Researcher: An arginine stands beside a patch of leucines on the helical surface of our target, a glutamyl-tRNA amidotransferase from an unclassified Sphingomonas, or possibly one domain of it.

The target sequence is: MAIIIDITDKLTLLRRARRLAKDVQRSQLRMAQGLLQATEDEVKRQMQVLCDQEAGKDEVDAAIEIMPLLTKLLLQRREKLGRLEAEFLGNPYGDVEEE

The starting nanobody, numbered sequentially rather than by an antibody scheme, is: DVQLVESGGGSVQAGGSLRLSCAASGKTSSIYEMGWFRQAPGKEREGVAAGSTSSGSTYYADSVKGRFTVSLDNAENTVYLQMNSLKPEDTALYYCAAVDLRYRGPDSPENWHYWGQGTQVTVSS

This is the structural model for those sequences.
């Protein structure tokens, strides 16, 4: 009786811990998605400058200089999002809110 | 290079508030984002909140949305984190970090280039 009750209590605590970890993973995934979107939007803005025949020389020169750095950041953020997605899908707990 | 110095950490009871500050100095003209990360003992470092110096957009971990507010003062190169309705699970070492679009240092698996030393936040139940 006592051993069975103790195991049940430990399993319940383990399930709660795994659900909380899934919630943290979901939160980090959503924040990473927002940061990636912001970087994608900035790349788009700089590409528009590069394609604008009316853009000033200083604007174009700045866009040329910064575009490789933005592209590197974009690729790093896509990679991080992919890793977070893989970790999230590999965790079976916390997918459905319990009532 | 850029130096980040955090302040404002401390101990508070659950339900309380704290305000963290992080001042950036050095070559700050191409800082694109500033933000806050935290690490509790035995856990991986996690993103908390961030803001863009360009657009002013802000981003939050779900666990802190509605309770924490990040704000940037571009003139002072300073990021703030207002933490309200604090919970014991917010206990962690809080790090300021920055992304510099002109960063030319070594590659890192993290996409954030500069980091502060951290400031401790402890929330008692």
């Amino acid at each position: 009786m006592a051993i069975i009750i103790d195991i049940t209590d430990k399993l319940t605590l383990l399930r709660r811990a795994r659900r909380l970890a899934k919630d943290v993973q979901r939160s980090q995934l959503r924040m990473a998605q927002g940061l990636l979107q912001a970087t994608e939007d900035e790349v788009k803005r700089q590409m528009q400058v590069l394609c604008d025949q009316e853009a000033g020389k200083d604007e174009v020169d700045a866009a040329i200089e910064i575009m490789p750095l933005l592209t590197k950041l974009l690729l790093q953020r896509r990679e991080k999002l992919g890793r977070l997605e893989a970790e999230f899908l590999g965790n079976p707990y916390g997918d459905v809110e319990e009532e | 290079d850029v130096q980040l110095v955090e302040s404002g950490g401390g101990s508070v009871q659950a339900g309380g508030s704290l305000r963290l500050s992080c001042a950036a100095s050095g070559k700050t003209s191409s800082i694109y984002e500033m933000g806050w990360f935290r690490q509790a003992p035995g856990k991986e470092r996690e993103g908390v909140a961030a803001g863009s110096t360009s657009s002013g957009s802000t981003y939050y971990a779900d666990s802190v949305k509605g309770r924490f507010t990040v704000s940037l003062d571009n003139a002072e190169n300073t990021v703030y984190l207002q933490m309200n309705s604090l919970k014991p699970e917010d206990t962690a070492l809080y790090y300021c970090a920055a992304v510099d679009l002109r960063y030319r240092g070594p590659d890192s698996p993290e996409n954030w280039h500069y980091w502060g030393q951290g400031t401790q936040v402890t929330v008692s139940s």

How do they meet?

Modeller: That arginine, target Arg77, forms a salt bridge with binder Glu33. CDR3 covers target Ile66, Leu69, Leu70 and Leu73, while the framework meets target Ser27, Gln28 and Arg30. All structures and binding effects here come from computation, not measurement.

Researcher: The first trial mutates the binder with Tyr32→Lys/Leu101→Met. In CDR1, Tyr32 touches target Glu42 and Leu73 and hydrogen-bonds to the Ala38 backbone. In CDR3, Leu101 rests on target Ile66 and Leu70. What happens?

Modeller: Predicted binding is greatly reduced. Met101 keeps both partners, but Lys32 only grazes target Glu42. Losing the aromatic ring may be the cost, though neither mutation is isolated.

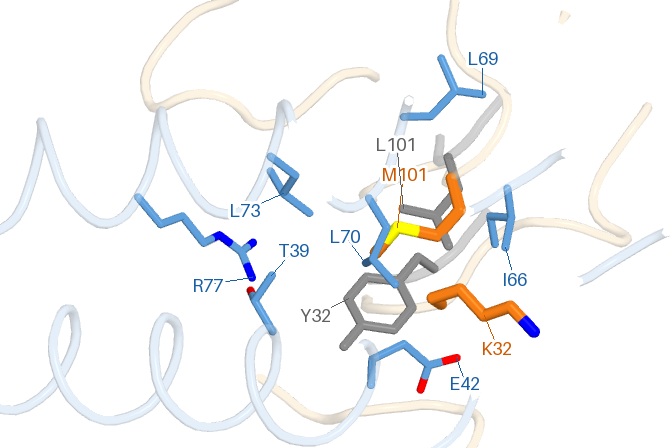
Tyr32→Lys/Leu101→Met near target Glu42, Ile66, Leu70 and Leu73, with old side chains gray, new ones orange and target residues blue. The close-ups each come from a single predicted structure, whose polar contacts are dashed; the text counts only contacts that most of the models share.

Researcher: What about Ser54→Pro/Tyr59→Phe in CDR2? Ser54 brushes target Glu42, and Tyr59 lies against target Gly34, Leu35 and Ala38.

Modeller: The modelled interface improves, making this the current lead. Pro54 settles against target Glu42, Phe59 keeps the tyrosine's contacts, and binder Leu101 and Pro109 gain target Leu73 and Arg83 respectively. Proline may steady the loop, or phenylalanine may better suit that nonpolar patch.

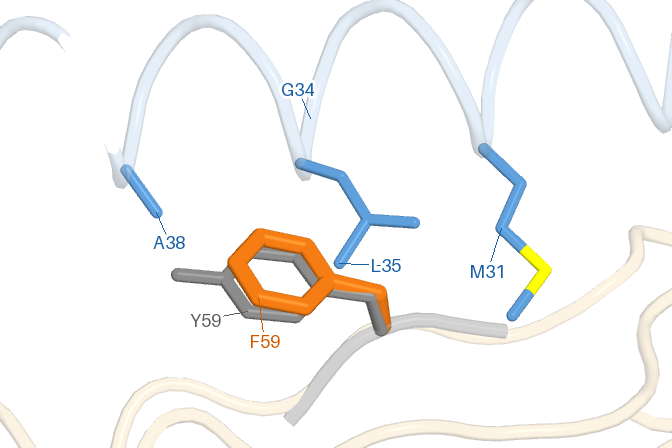
Tyr59→Phe beside target Met31, Gly34, Leu35 and Ala38.

Researcher: Glu33→Trp/Glu110→Trp replaces the salt-bridge partners of target Arg77 and Lys80. How does it compare?

Modeller: It is far inferior by the score, and the binder cannot be placed reliably. Two bulky rings in place of acids probably fit this basic surface poorly.

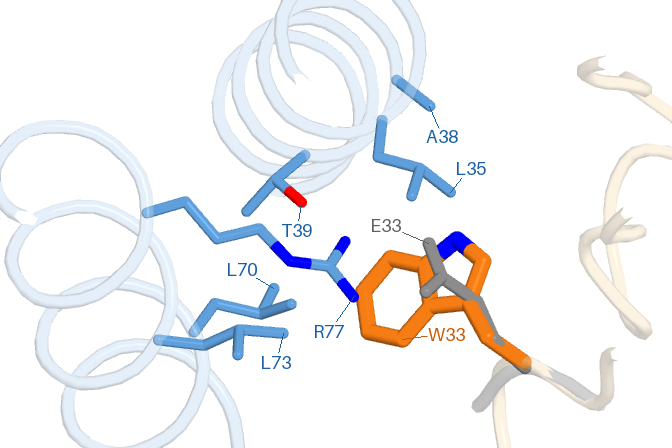
Glu33→Trp, laid onto the earlier design's pose, near target Leu35, Leu73 and Arg77.

Researcher: In the current lead, Tyr32 touches target Leu70 and Leu73, and CDR3's Val99 shares Leu73. What does Tyr32→Trp/Val99→Trp do?

Modeller: The modelled interaction gets much weaker. Trp32 meets target Glu42, Ile66 and Leu70, and Trp99 keeps Leu73, but binder backbone hydrogen bonds to target Gln28 and Arg83 disappear. The larger rings may shift the whole binder.

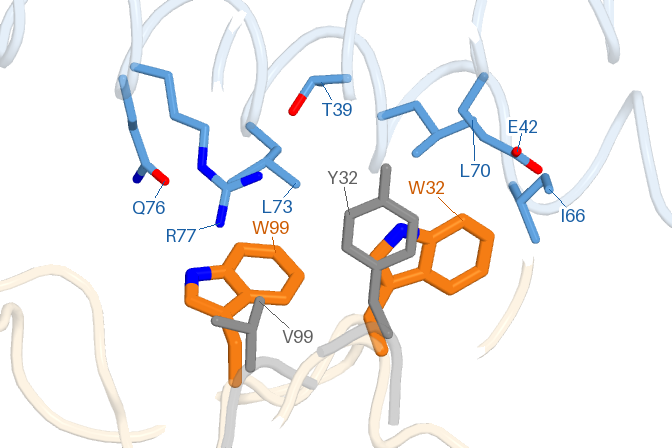
Tyr32→Trp/Val99→Trp with target Glu42, Ile66, Leu70 and Leu73.

Researcher: And Leu101→Asn alone? The leucine now contacts target Ile66, Leu69, Leu70 and Leu73.

Modeller: The modelled interface deteriorates sharply, and no trustworthy arrangement emerges. A polar amide is probably costly to bury among those hydrocarbon side chains.

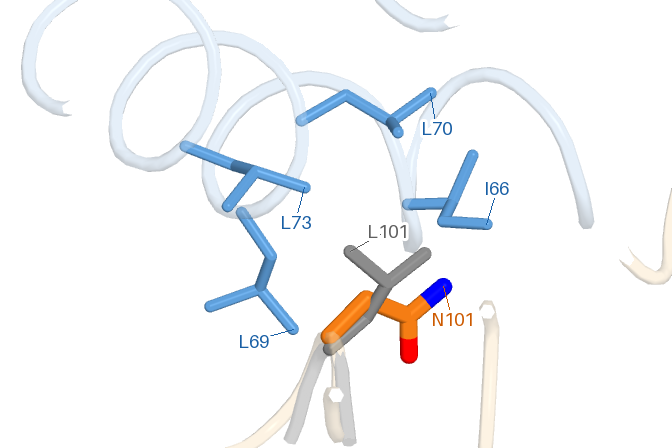
Leu101→Asn among target Ile66, Leu69, Leu70 and Leu73.

Researcher: Take Arg102→Lys/Pro109→Gly in CDR3. Arg102 pairs with target Glu65 and touches Leu69, while the Pro109 backbone hydrogen-bonds to target Arg83.

Modeller: Predicted binding is essentially unchanged, so the current lead stays. Lys102 preserves the salt bridge and the leucine contact, while Gly109 scarcely reaches target Arg83. That backbone bond appears dispensable.

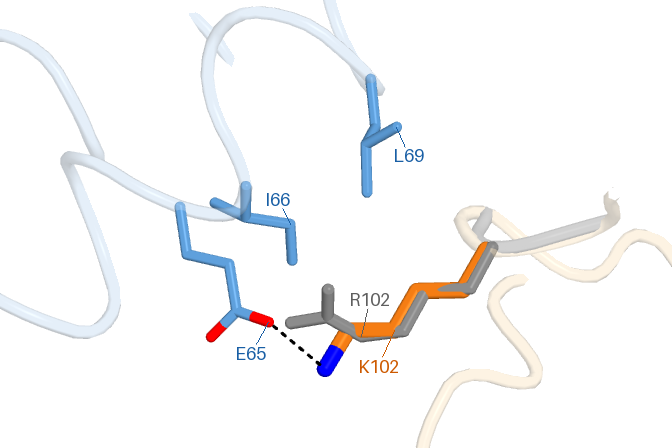
Arg102→Lys near target Glu65, Ile66 and Leu69.

Researcher: What comes of Tyr32→Ser, where the ring lies on target Leu70 and Leu73?

Modeller: Predicted binding is heavily reduced. Ser32 holds no lasting contact, and binder Leu101 loses target Leu73. This single mutation suggests that the ring both covers the leucines and supports neighbouring packing.

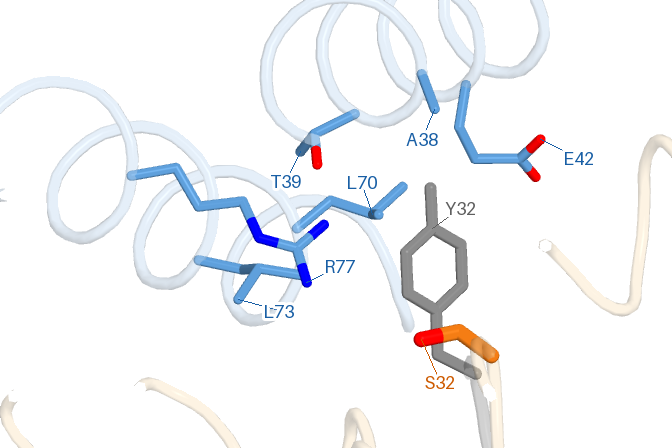
Tyr32→Ser with target Ala38, Glu42, Leu70 and Leu73.

Researcher: How about Arg102→Ser, at the residue contacting target Glu65 and Leu69?

Modeller: The modelled interaction is about as strong as before, and the mutation is not kept. Ser102 loses the salt bridge and only skims target Leu69. Perhaps water competes well enough for those charges that their pairing adds little.

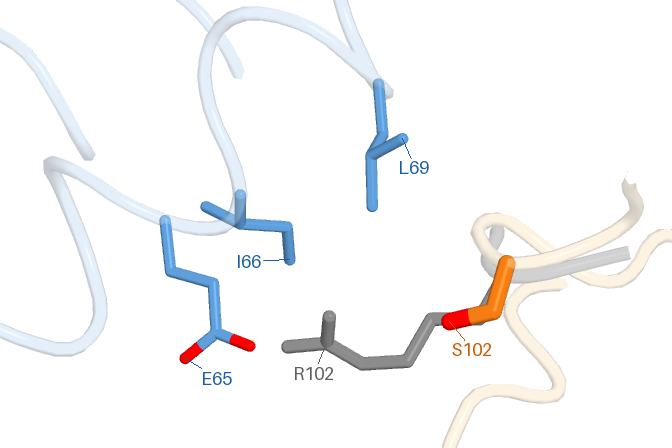
Arg102→Ser beside target Glu65, Ile66 and Leu69.

Researcher: Next is Glu33→Leu/Pro54→Ala. Glu33 pairs with target Arg77, and Pro54 leans on target Glu42.

Modeller: That design is markedly inferior by the score. Both new side chains make only glancing contacts. Binder Tyr32 gains a hydrogen bond to target Thr39, but some packing on target Leu35 and Leu73 is lost. Depriving the arginine of a polar partner may matter, as may losing the proline.

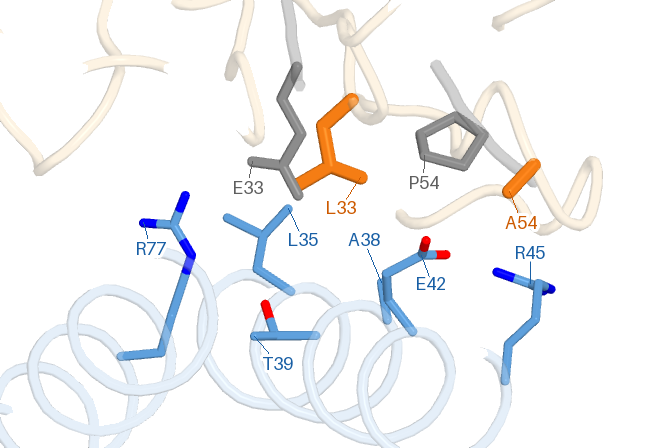
Glu33→Leu/Pro54→Ala near target Leu35, Glu42, Arg45 and Arg77.

Researcher: CDR3's Asn111 sits against target Gln76. What follows from Asn111→Asp?

Modeller: The modelled interaction gets stronger, and this becomes the current lead. Asp111 forms salt bridges with target Arg77 and Lys80, while binder Glu110 gives up Lys80. Binder Ser108 and Trp112 gain target Gln76 and Leu35 respectively. One acid serving two basic residues plausibly outweighs the contacts lost elsewhere.

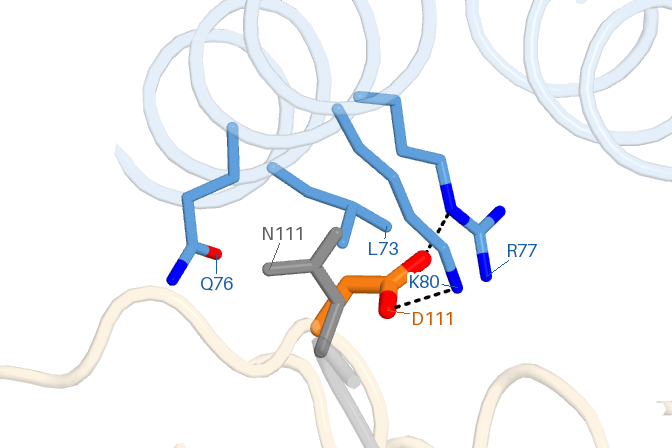
Asn111→Asp with target Gln76, Arg77 and Lys80.

Researcher: And Asp111→Lys, at that same spot between target Arg77 and Lys80?

Modeller: The modelled interface deteriorates badly. Lys111 finds no stable partner, and hydrogen bonds to target Gln28, Ala38 and Gln76 vanish. Repulsion between positive charges is the likely cause.

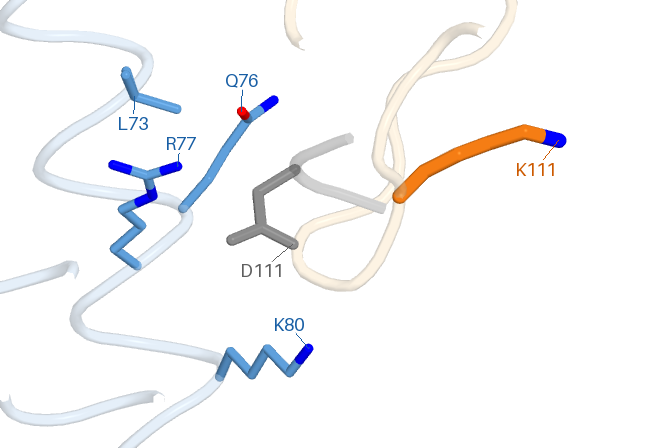
Asp111→Lys near target Gln76, Arg77 and Lys80.

Researcher: Consider Asp107→Tyr/Asp111→Glu. Asp107 pairs with target Lys72, and Asp111 with target Arg77 and Lys80.

Modeller: It is roughly level by the score, so both aspartates stay. Tyr107 hydrogen-bonds to target Glu79, while Glu111 keeps both salt bridges and packs more broadly. Those gains may be offset by lost contacts with target Lys72, Ala38 and Leu35.

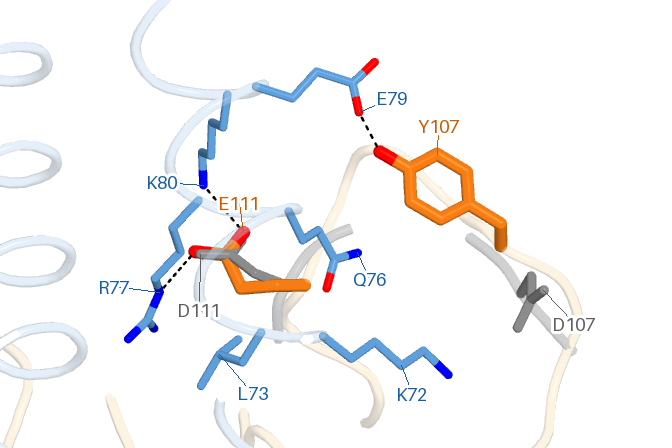
Asp107→Tyr/Asp111→Glu along target Lys72, Arg77, Glu79 and Lys80.

Researcher: Glu33→Asp/Asp111→Tyr changes both partners of target Arg77, the latter also paired with Lys80. What is the result?

Modeller: Predicted binding is about unchanged, and the current lead stands. Asp33 holds target Arg77, while Tyr111 lies along target Gln76 and Lys80 and hydrogen-bonds to Glu79. The new contacts may compensate for the missing salt bridges.

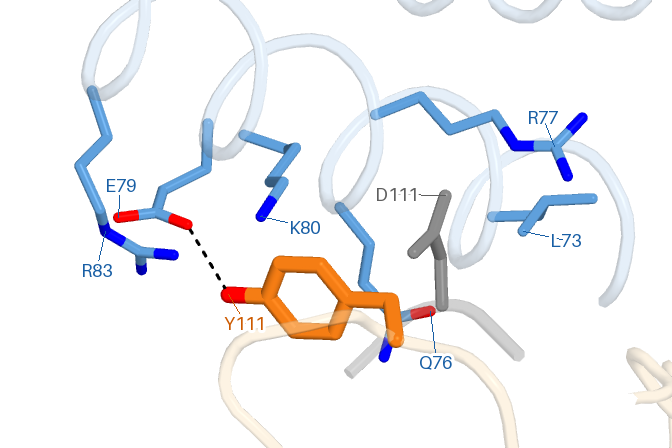
Asp111→Tyr beside target Gln76, Arg77, Glu79 and Lys80.

Researcher: What of Glu33→Tyr/Leu101→Phe? The acid pairs with target Arg77, and the leucine touches target Ile66 and Leu70.

Modeller: The modelled interaction becomes far weaker, with the binder's placement uncertain. Crowding by either ring is possible, but there are no dependable contacts to explain it.

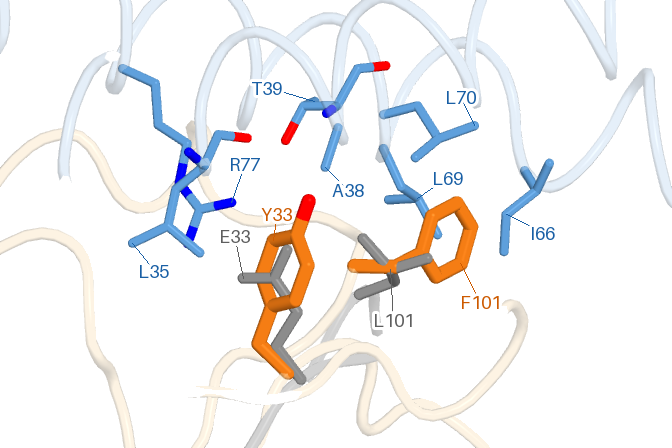
Glu33→Tyr/Leu101→Phe, laid onto the earlier design's pose, near target Ile66, Leu70 and Arg77.

Researcher: And Leu101→Phe/Ser108→Asp? Leu101 has those same partners, and the Ser108 backbone hydrogen-bonds to target Gln76.

Modeller: Predicted binding is reduced. Phe101 trades target Leu70 for Leu69, and Asp108 hardly meets target Gln76; either could be responsible. Since Phe101 can be accommodated here, Tyr33 probably contributes to the previous trial's larger drop.

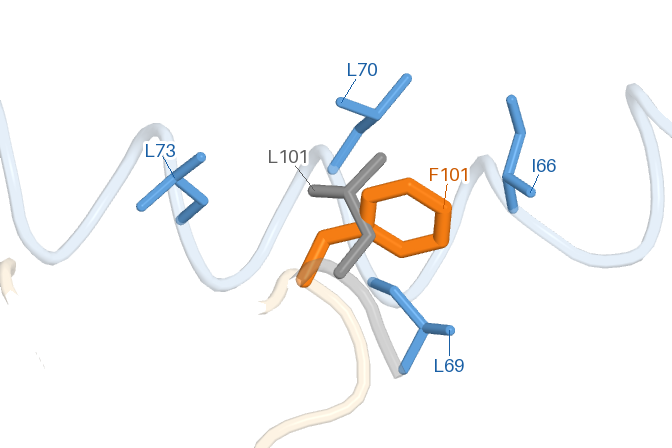
Leu101→Phe among target Ile66, Leu69, Leu70 and Leu73.

Researcher: CDR2's Ala50 just reaches target Met31 and Leu35. How does Ala50→Leu fare?

Modeller: The modelled interface holds about even, so alanine stays. Leu50 packs against both residues, but the binder loses its hydrogen bond to target Ala38 and its salt bridge to Lys72. Gains and losses seem to cancel.

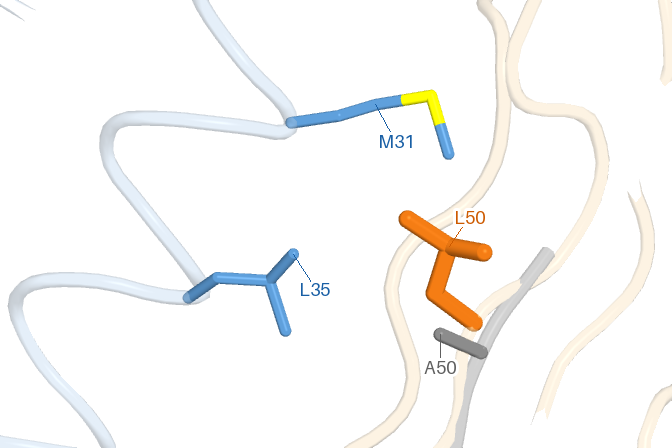
Ala50→Leu facing target Met31 and Leu35.

Researcher: What does Ser30→Gly/Glu33→Gln do in CDR1? Binder Ser30 has no persistent contact, and Glu33 has its salt bridge to target Arg77.

Modeller: Predicted binding is improved, and both mutations enter the current lead. Gln33 hydrogen-bonds to target Arg77, while Gly30 still has no regular partner. Some CDR2 packing is lost, so contacts alone do not explain the gain. With binder Asp111 already pairing with the arginine, a neutral amide may be cheaper to bury, or glycine may relax the loop.

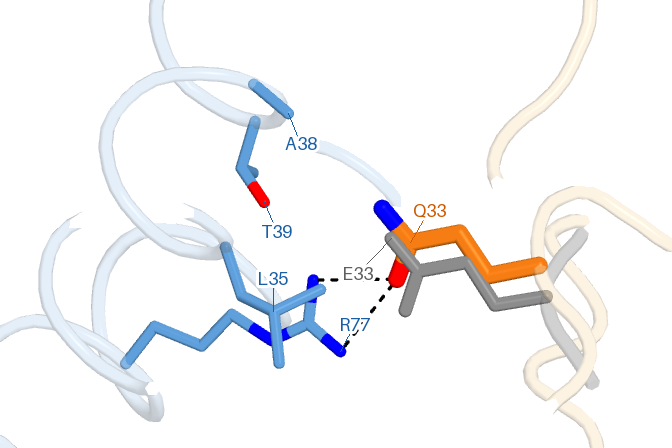
Glu33→Gln with target Leu35, Ala38, Thr39 and Arg77.

Researcher: How about Leu101→Tyr/Tyr103→Trp? Leu101 rests on target Ile66 and Leu70, and Tyr103 grazes target Leu69.

Modeller: The pair is far inferior by the score. Tyr101 keeps the leucine's partners, Trp103 makes no consistent contact, and binder Tyr32 exchanges target Ala38 and Glu42 for Thr39. Added bulk may disturb the neighbouring loop, though either mutation could be the cause.

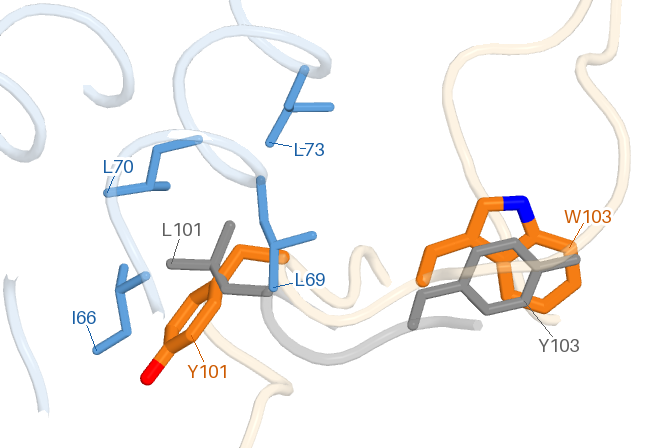
Leu101→Tyr/Tyr103→Trp near target Ile66, Leu69, Leu70 and Leu73.

Researcher: Which design is best overall?

Modeller: The one carrying Ser30→Gly/Glu33→Gln/Ser54→Pro/Tyr59→Phe/Asn111→Asp. Its predicted binding is greatly improved over the start, and its interface is modelled with confidence.

Its sequence is: DVQLVESGGGSVQAGGSLRLSCAASGKTSGIYQMGWFRQAPGKEREGVAAGSTPSGSTFYADSVKGRFTVSLDNAENTVYLQMNSLKPEDTALYYCAAVDLRYRGPDSPEDWHYWGQGTQVTVSS

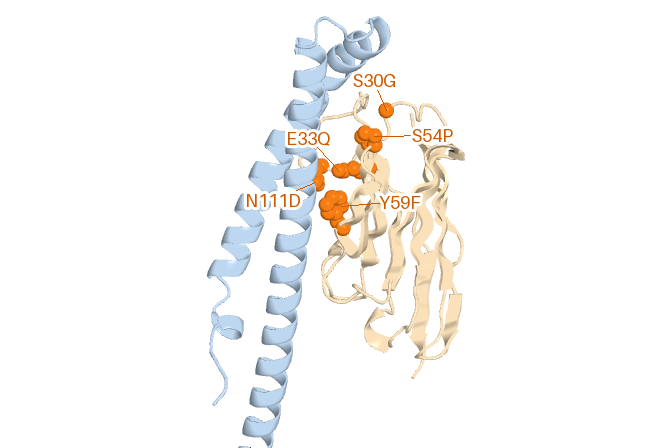
The final complex, with the target pale blue, the binder pale orange and side chains that differ from the start as orange spheres.

Researcher: So what does this target want from a binder?

Modeller: The predictions favor binder Tyr32 and Leu101, alongside Val99, over the hydrophobic patch of target Ile66, Leu70 and Leu73. Binder Phe59 and Trp112 cover target Leu35, and Pro54 meets target Arg45.

Around target Arg77, they favor a modestly sized polar side chain at binder position 33, glutamine or an acid, and aspartate at 111, which also reaches target Lys80. Glutamate or tyrosine at 111 is tolerated in the combinations tried, and the salt bridges from binder positions 102 and 107 appear optional.

They disfavor lysine at binder position 111, serine at 32 and asparagine at 101. Every design with a new aromatic ring at 32, 33, 99 or 101 also has reduced predicted binding, although each carries a second mutation, so extra bulk at the centre of this interface looks best avoided.